# Nanobody variants against a DUF35 domain-containing protein

The starting design is a 125-residue nanobody that sits against a DUF35 domain-containing protein from Erysipelotrichaceae, mainly through CDR3.

Target: MKRYTKNNHPVQKCHATVIGTSEQSYTPVPGYEPSRPLYEIQFETPDGPISFEVSRFAFPLLESGMKGELVWQGPDIISFEPWIQ

Starting design: EVQLVESGGGLVQPGGSLRLSCAASGFKFRLYDMYWVRQAPGKGLEWVSEINHFGSTTKYPQSVRGRFTISRDNAKNTLYLQMNSLRPEDTAVYYCAKGPLPFHNEEPTIEDLVRGQGTLVTVSS

Here is the predicted structure of the unmutated complex.
Amino acid sequence: MKRYTKNNHPVQKCHATVIGTSEQSYTPVPGYEPSRPLYEIQFETPDGPISFEVSRFAFPLLESGMKGELVWQGPDIISFEPWIQ
Amino acid sequence: EVQLVESGGGLVQPGGSLRLSCAASGFKFRLYDMYWVRQAPGKGLEWVSEINHFGSTTKYPQSVRGRFTISRDNAKNTLYLQMNSLRPEDTAVYYCAKGPLPFHNEEPTIEDLVRGQGTLVTVSS
Repeated sequence: MKRYTKNNHPVQKCHATVIGTSEQSYTPVPGYEPSRPLYEIQFETPDGPISFEVSRFAFPLLESGMKGELVWQGPDIISFEPWIQ
Repeated sequence: EVQLVESGGGLVQPGGSLRLSCAASGFKFRLYDMYWVRQAPGKGLEWVSEINHFGSTTKYPQSVRGRFTISRDNAKNTLYLQMNSLRPEDTAVYYCAKGPLPFHNEEPTIEDLVRGQGTLVTVSS
């Protein structure tokens, strides 16, 4: 386990397009504990596609084709601000 | 560019009412939780109310609960604050504020919000 803060990655930003959304639920084999969905948004960026896990509250707000400013740090999305078309 | 323009402030006696409006432009209003925050003279910013992007959930601190009502009209890109039973301690500049999209399951801090210019409410005899 590292002793650093989670901020050893630079904050990055770019113009990005939402190109995919996925909700992934797995059925537990033993069936004792409920699984929770994994919500993921994929963005196209100038450096290729990148994906982030997002909260269940943000997931339904984003649709493929939305363009805007994406800000992230390492594995964590910080923000995505869709532009008005 | 995000623009938030508050209106409806003024001078009112204790026990009176005011309705604040906030005209929003430059962003997809219907996607964002919206807030009212206020700043009393010589004090820091204080959260006053929150409404989710659908308008289905509202939240208030104890200091205003039962007296203030936040609402929104997503067709008109407008946020409202109905303030009833006003008290001298409600005197403040009131700001309409836009939250970030909720990518994590955490409430934004006041520093995360984008605010307008504000409208002054003075409650005085």

Numbering runs sequentially along each chain, without an antibody scheme, and all substitutions are in the binder. Both structures and binding outcomes are computed, so experiments could disagree.

In CDR3, F103 lies among target V54, A58, L62, I77, S79 and F80, and its backbone hydrogen-bonds to that of target S55. Binder Y32 and K98 both engage target E81, while H53 of CDR2 rests on target L61. Each step alters the template, meaning the best design so far.

Step 1. Y32N+F103R is far inferior to the start by the score. It replaces the tyrosine that hydrogen-bonds to target E81 and the phenylalanine in the largely hydrophobic pocket, and no reliable pose results. Burying arginine's charge would probably be costly, but either substitution could be responsible.

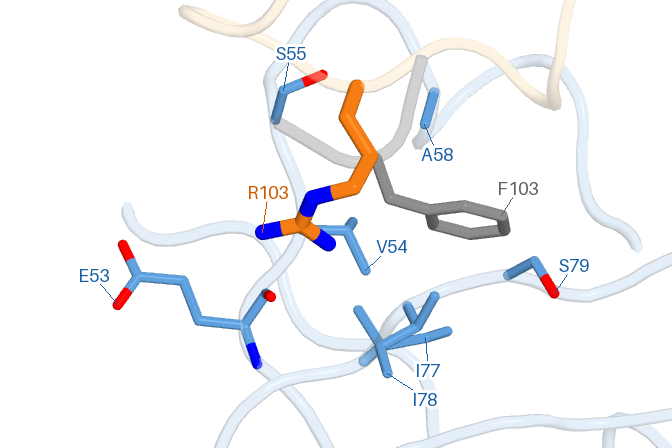
F103R is overlaid on the earlier pose near target V54, A58 and I77, with the old side chain gray, the new one orange and target residues blue. Only one of the repeated predictions is pictured each time, with dashes for its possible hydrogen bonds; the description keeps to bonds found in a majority of the models.

Step 2. With F27M+K98S, the score is far inferior. F27 in CDR1 only grazes target I84, whereas K98 in CDR3 forms a salt bridge with target E81 that serine cannot reproduce. The variant cannot be placed with confidence. Losing the charge is the likelier cause, though F27 may also support its loop.

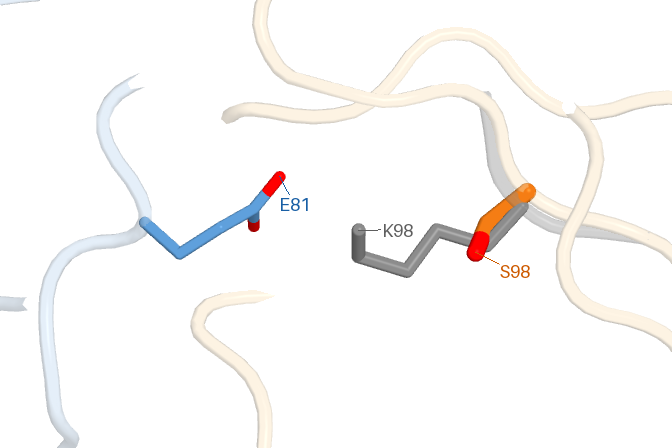
K98S is laid onto the earlier pose beside target E81.

Step 3. N105G is superior by the score and becomes the template. The CDR3 asparagine rests against target F57, while glycine merely brushes that residue and target S55. Since contact shrinks, the benefit may come from backbone freedom or less crowding.

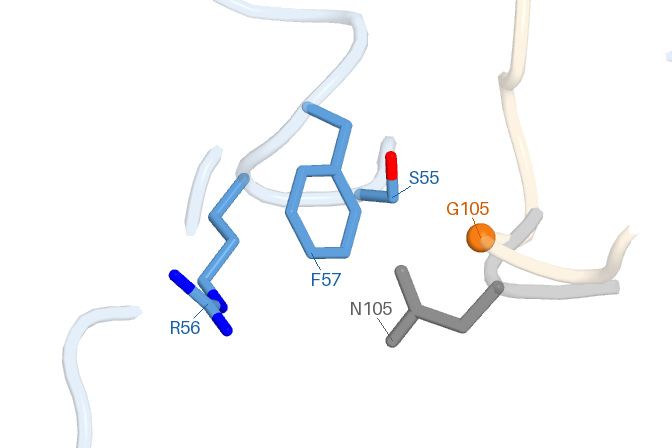
N105G is shown with target S55, R56 and F57.

Step 4. P102S+H104L proves far inferior. In the template, P102 lies against target F57, A58 and L61, its backbone bonded to target S55, and H104 hydrogen-bonds to the backbone of target I77. Serine lacks proline's rigid ring and leucine lacks a polar side chain, but without a dependable pose the cause stays open.

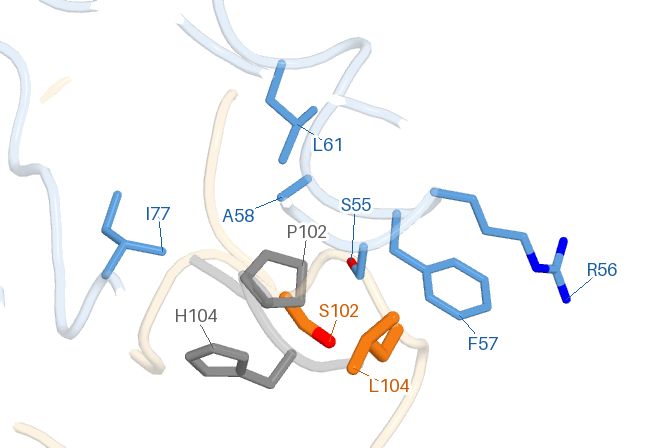
P102S+H104L is overlaid on the earlier pose near target S55, F57, A58, L61 and I77.

Step 5. Y32R gives a far inferior score. The CDR1 tyrosine both leans on target E81 and hydrogen-bonds to it, and the arginine variant has no convincing placement. Arginine could in principle pair with glutamate, so the site appears to need tyrosine's shape and hydroxyl more than an opposite charge.

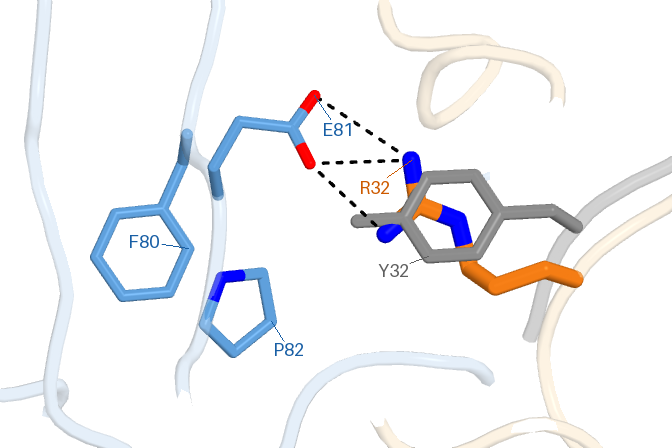
Y32R appears beside target F80, E81 and P82.

Step 6. P102D+E106Y is inferior by the score. D102 keeps the backbone bond to target S55 and contact with F57, but loses target A58 and L61. Y106 reaches target M1, where the glutamate has no stable partner, and binder L31 meets target L61. These additions may not offset placing a charge against a nonpolar patch.

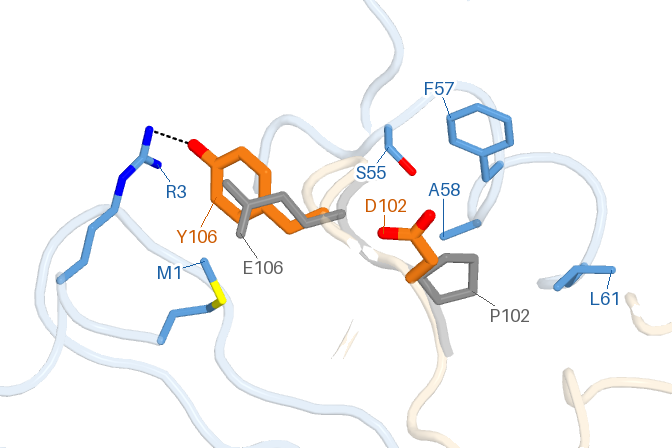
P102D+E106Y is shown with target M1, S55, F57, A58 and L61.

Step 7. K28I earns a superior score and is carried forward. Lysine at this CDR1 position contacts target P82, and isoleucine extends that contact to target W83 and I84. A branched, uncharged side chain plausibly suits this hydrophobic stretch better.

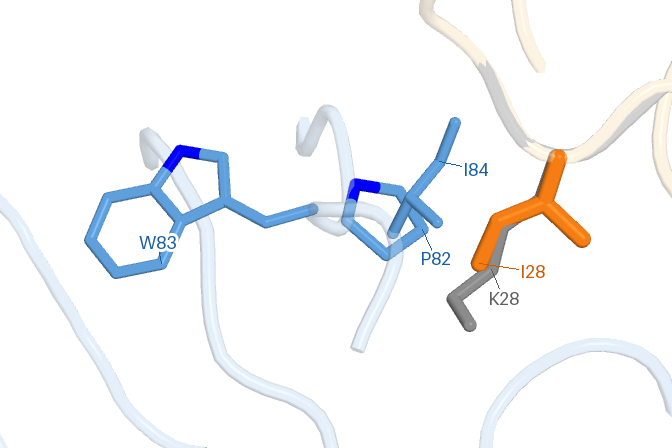
K28I is seen against target P82, W83 and I84.

Step 8. T57Y+P102L is inferior to the template. Binder position 57, in CDR2, makes no lasting contact either way. L102 only grazes target A58, giving up proline's packing and its bond to target S55. Binder R30 gains a salt bridge with target E63, while I28 loses target W83. A changed CDR3 shape is a plausible cause, though not isolated.

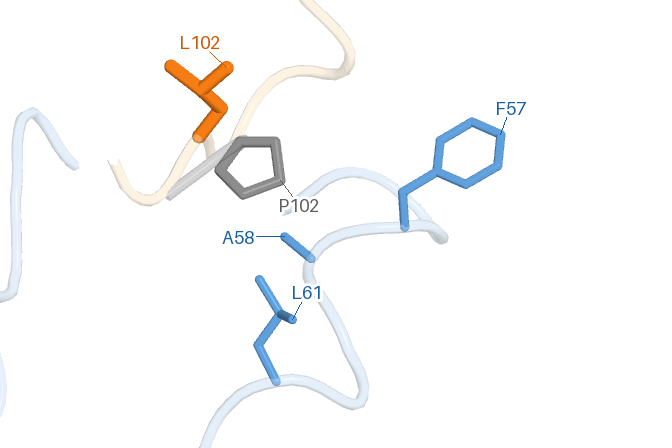
P102L is drawn with target F57, A58 and L61.

Step 9. For I28F+F103L, the score is inferior. F28 covers the same target residues as isoleucine. L103 keeps the backbone bond to target S55, but within the target's pocket it reaches only I77 and S79. Binder L31, L101 and H104 gain packing against target L61, P82 and I77 respectively. An underfilled pocket is the likeliest explanation.

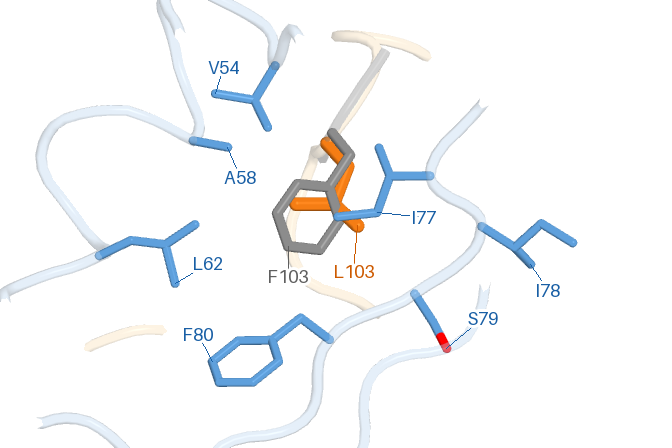
F103L is shown among target V54, A58, L62, I77, S79 and F80.

Step 10. Y32G+F103E is far inferior by the score, and the binder adopts a different pose. G32 loses target E81 and only skims target P75, while E103 holds none of phenylalanine's pocket contacts. Removing both aromatic rings, one in exchange for a charge, probably leaves too little to anchor the original arrangement.

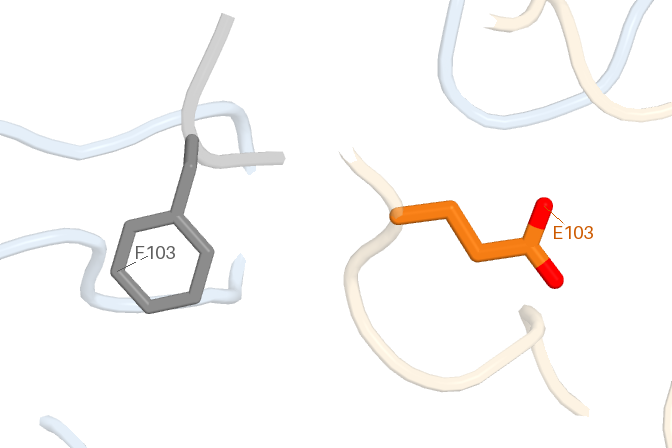
F103E is shown with the old binder laid onto the new pose and no target residue near enough to draw.

Step 11. T109V comes out inferior. Neither threonine nor valine at this CDR3 position touches the target consistently, so contacts do not explain the result. The hydroxyl may matter within the binder itself.

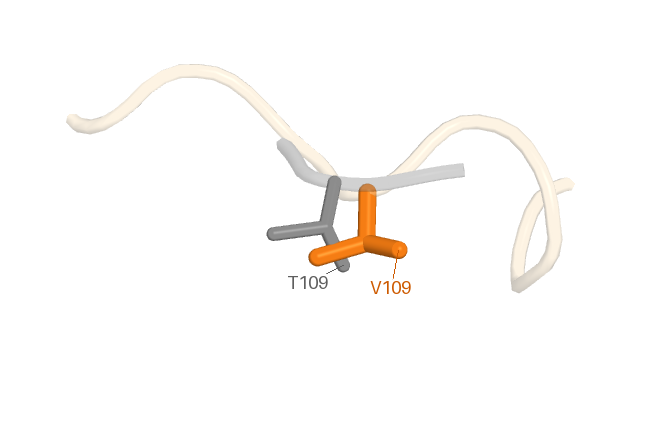
T109V appears with no target residue in drawing range.

Step 12. G105M is inferior by the score. Methionine presses against target S55 and F57, which glycine only brushes, and binder L31 gains target L61. Glycine thus outranks both asparagine and methionine, suggesting that loop geometry matters more here than added contact.

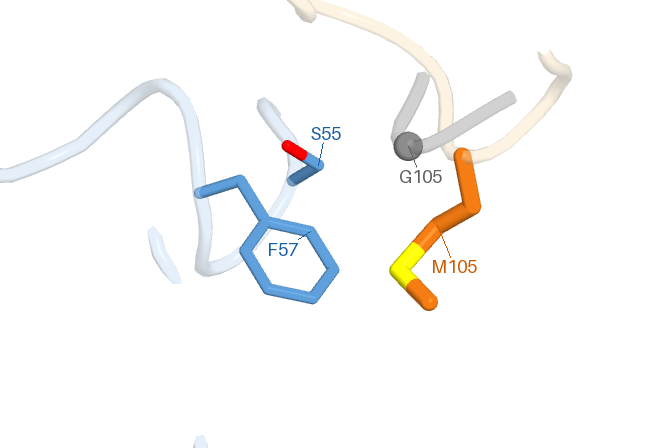
G105M is shown beside target S55 and F57.

Step 13. F54D+T57K is superior, and both substitutions enter the template. Neither CDR2 position has a persistent target contact before or after, although binder L31 now lies against target L61. A more polar loop surface may help, but direct contacts give no explanation and neither substitution can be credited alone.

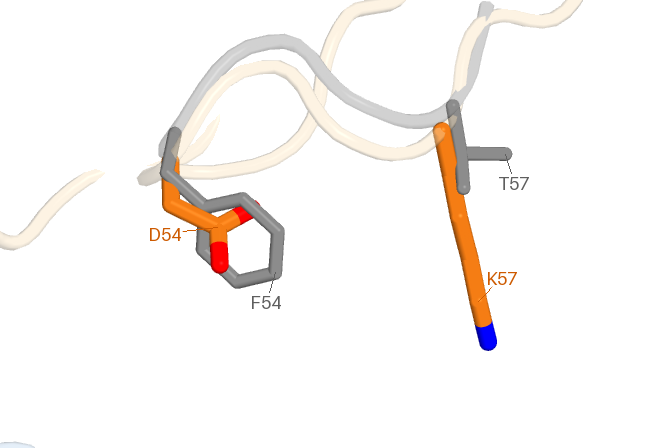
F54D+T57K is shown with no target residue close enough to include.

Step 14. Y32N yields a far inferior score. The hydrogen bond to target E81 disappears and N32 finds no steady partner, though binder L101 gains contact with target P82. Asparagine is polar but presumably too short to stand in for tyrosine. This substitution alone might therefore have been enough to cause the drop in step 1.

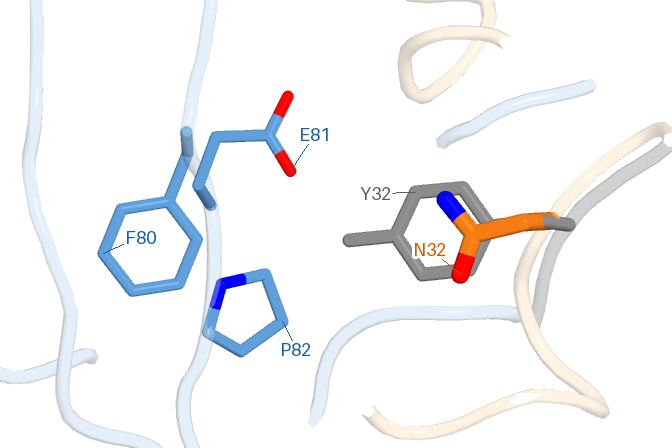
Y32N is drawn near target F80, E81 and P82.

Step 15. K98N+P102M is far inferior by the score. N98 loses the salt bridge with target E81. M102 retains the backbone bond to target S55 but leaves target F57 and A58, while binder L31 picks up target M66. As in step 2, a large drop accompanies removal of K98, though neither step isolates it.

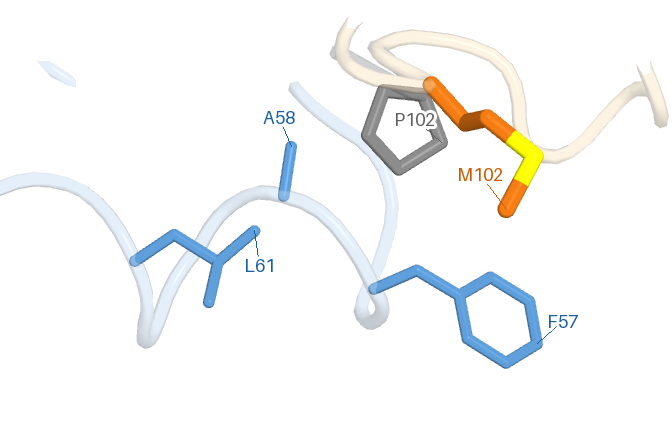
P102M appears with target F57, A58 and L61.

Step 16. With G26V+L101I, the design is superior by the score and becomes the template. Position 26 in CDR1 only grazes target I84 in either form. L101 loosely touches target L61, L62, F80 and P82, whereas I101 settles against target A58, which binder P102 gives up. Isoleucine may fit more snugly, but valine could also contribute.

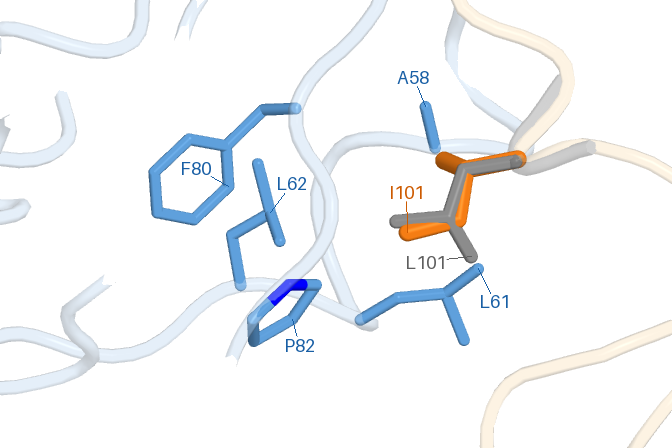
L101I is shown among target A58, L61, L62, F80 and P82.

Step 17. K57T+H104N is about level with the template, which stays unchanged. Binder position 57 still has no steady contact. N104 loses histidine's hydrogen bond to the backbone of target I77 and just brushes target S55. Neither that bond nor K57 appears essential, unless the two effects cancel.

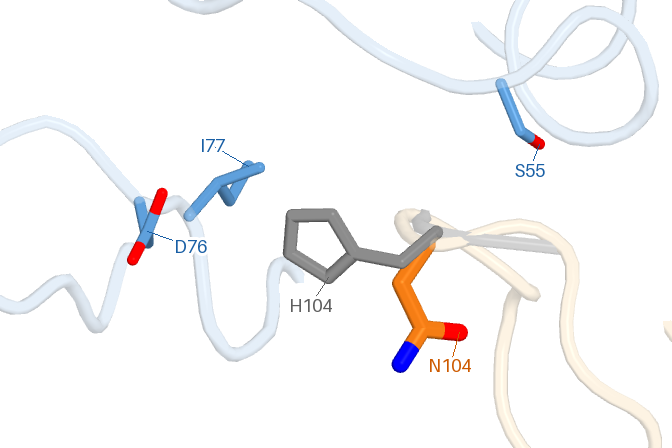
H104N is shown near target S55, D76 and I77.

The best design overall is that of step 16, carrying G26V+K28I+F54D+T57K+L101I+N105G. It is far superior to the start by the score, and its interface is predicted with confidence.

Final design: EVQLVESGGGLVQPGGSLRLSCAASVFIFRLYDMYWVRQAPGKGLEWVSEINHDGSKTKYPQSVRGRFTISRDNAKNTLYLQMNSLRPEDTAVYYCAKGPIPFHGEEPTIEDLVRGQGTLVTVSS

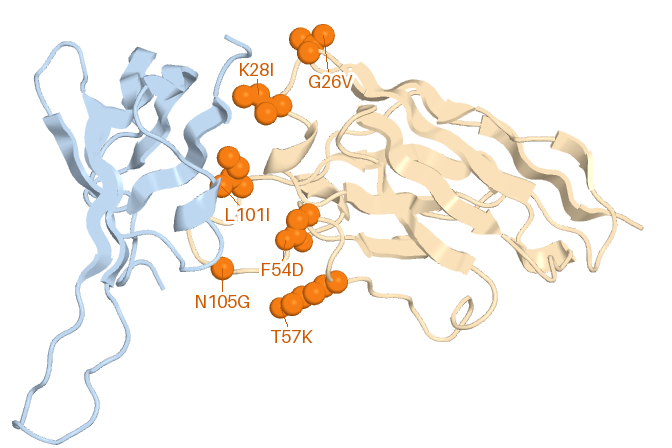
The whole final complex shows the target in pale blue and the binder in pale orange, with side chains that differ from the start as orange spheres.

The predictions favor a binder that fills the target's hydrophobic pocket with F103 and meets target E81 with both Y32 and K98. The evidence is most direct for tyrosine, since F103 and K98 change only alongside other positions. They also favor P102, whose ring rests on target F57 and whose backbone, with that of F103, bonds to target S55.

Around this core, they prefer hydrophobic isoleucine at binder position 28, facing target P82, along with glycine at 105 and threonine at 109. V26 with I101, and D54 with K57, are supported only as pairs, and position 104 appears to tolerate asparagine. The changes to avoid, as predicted, are a short or charged residue at 32, a smaller or charged one at 103, loss of the positive charge at 98, replacement of P102 and added bulk at 105.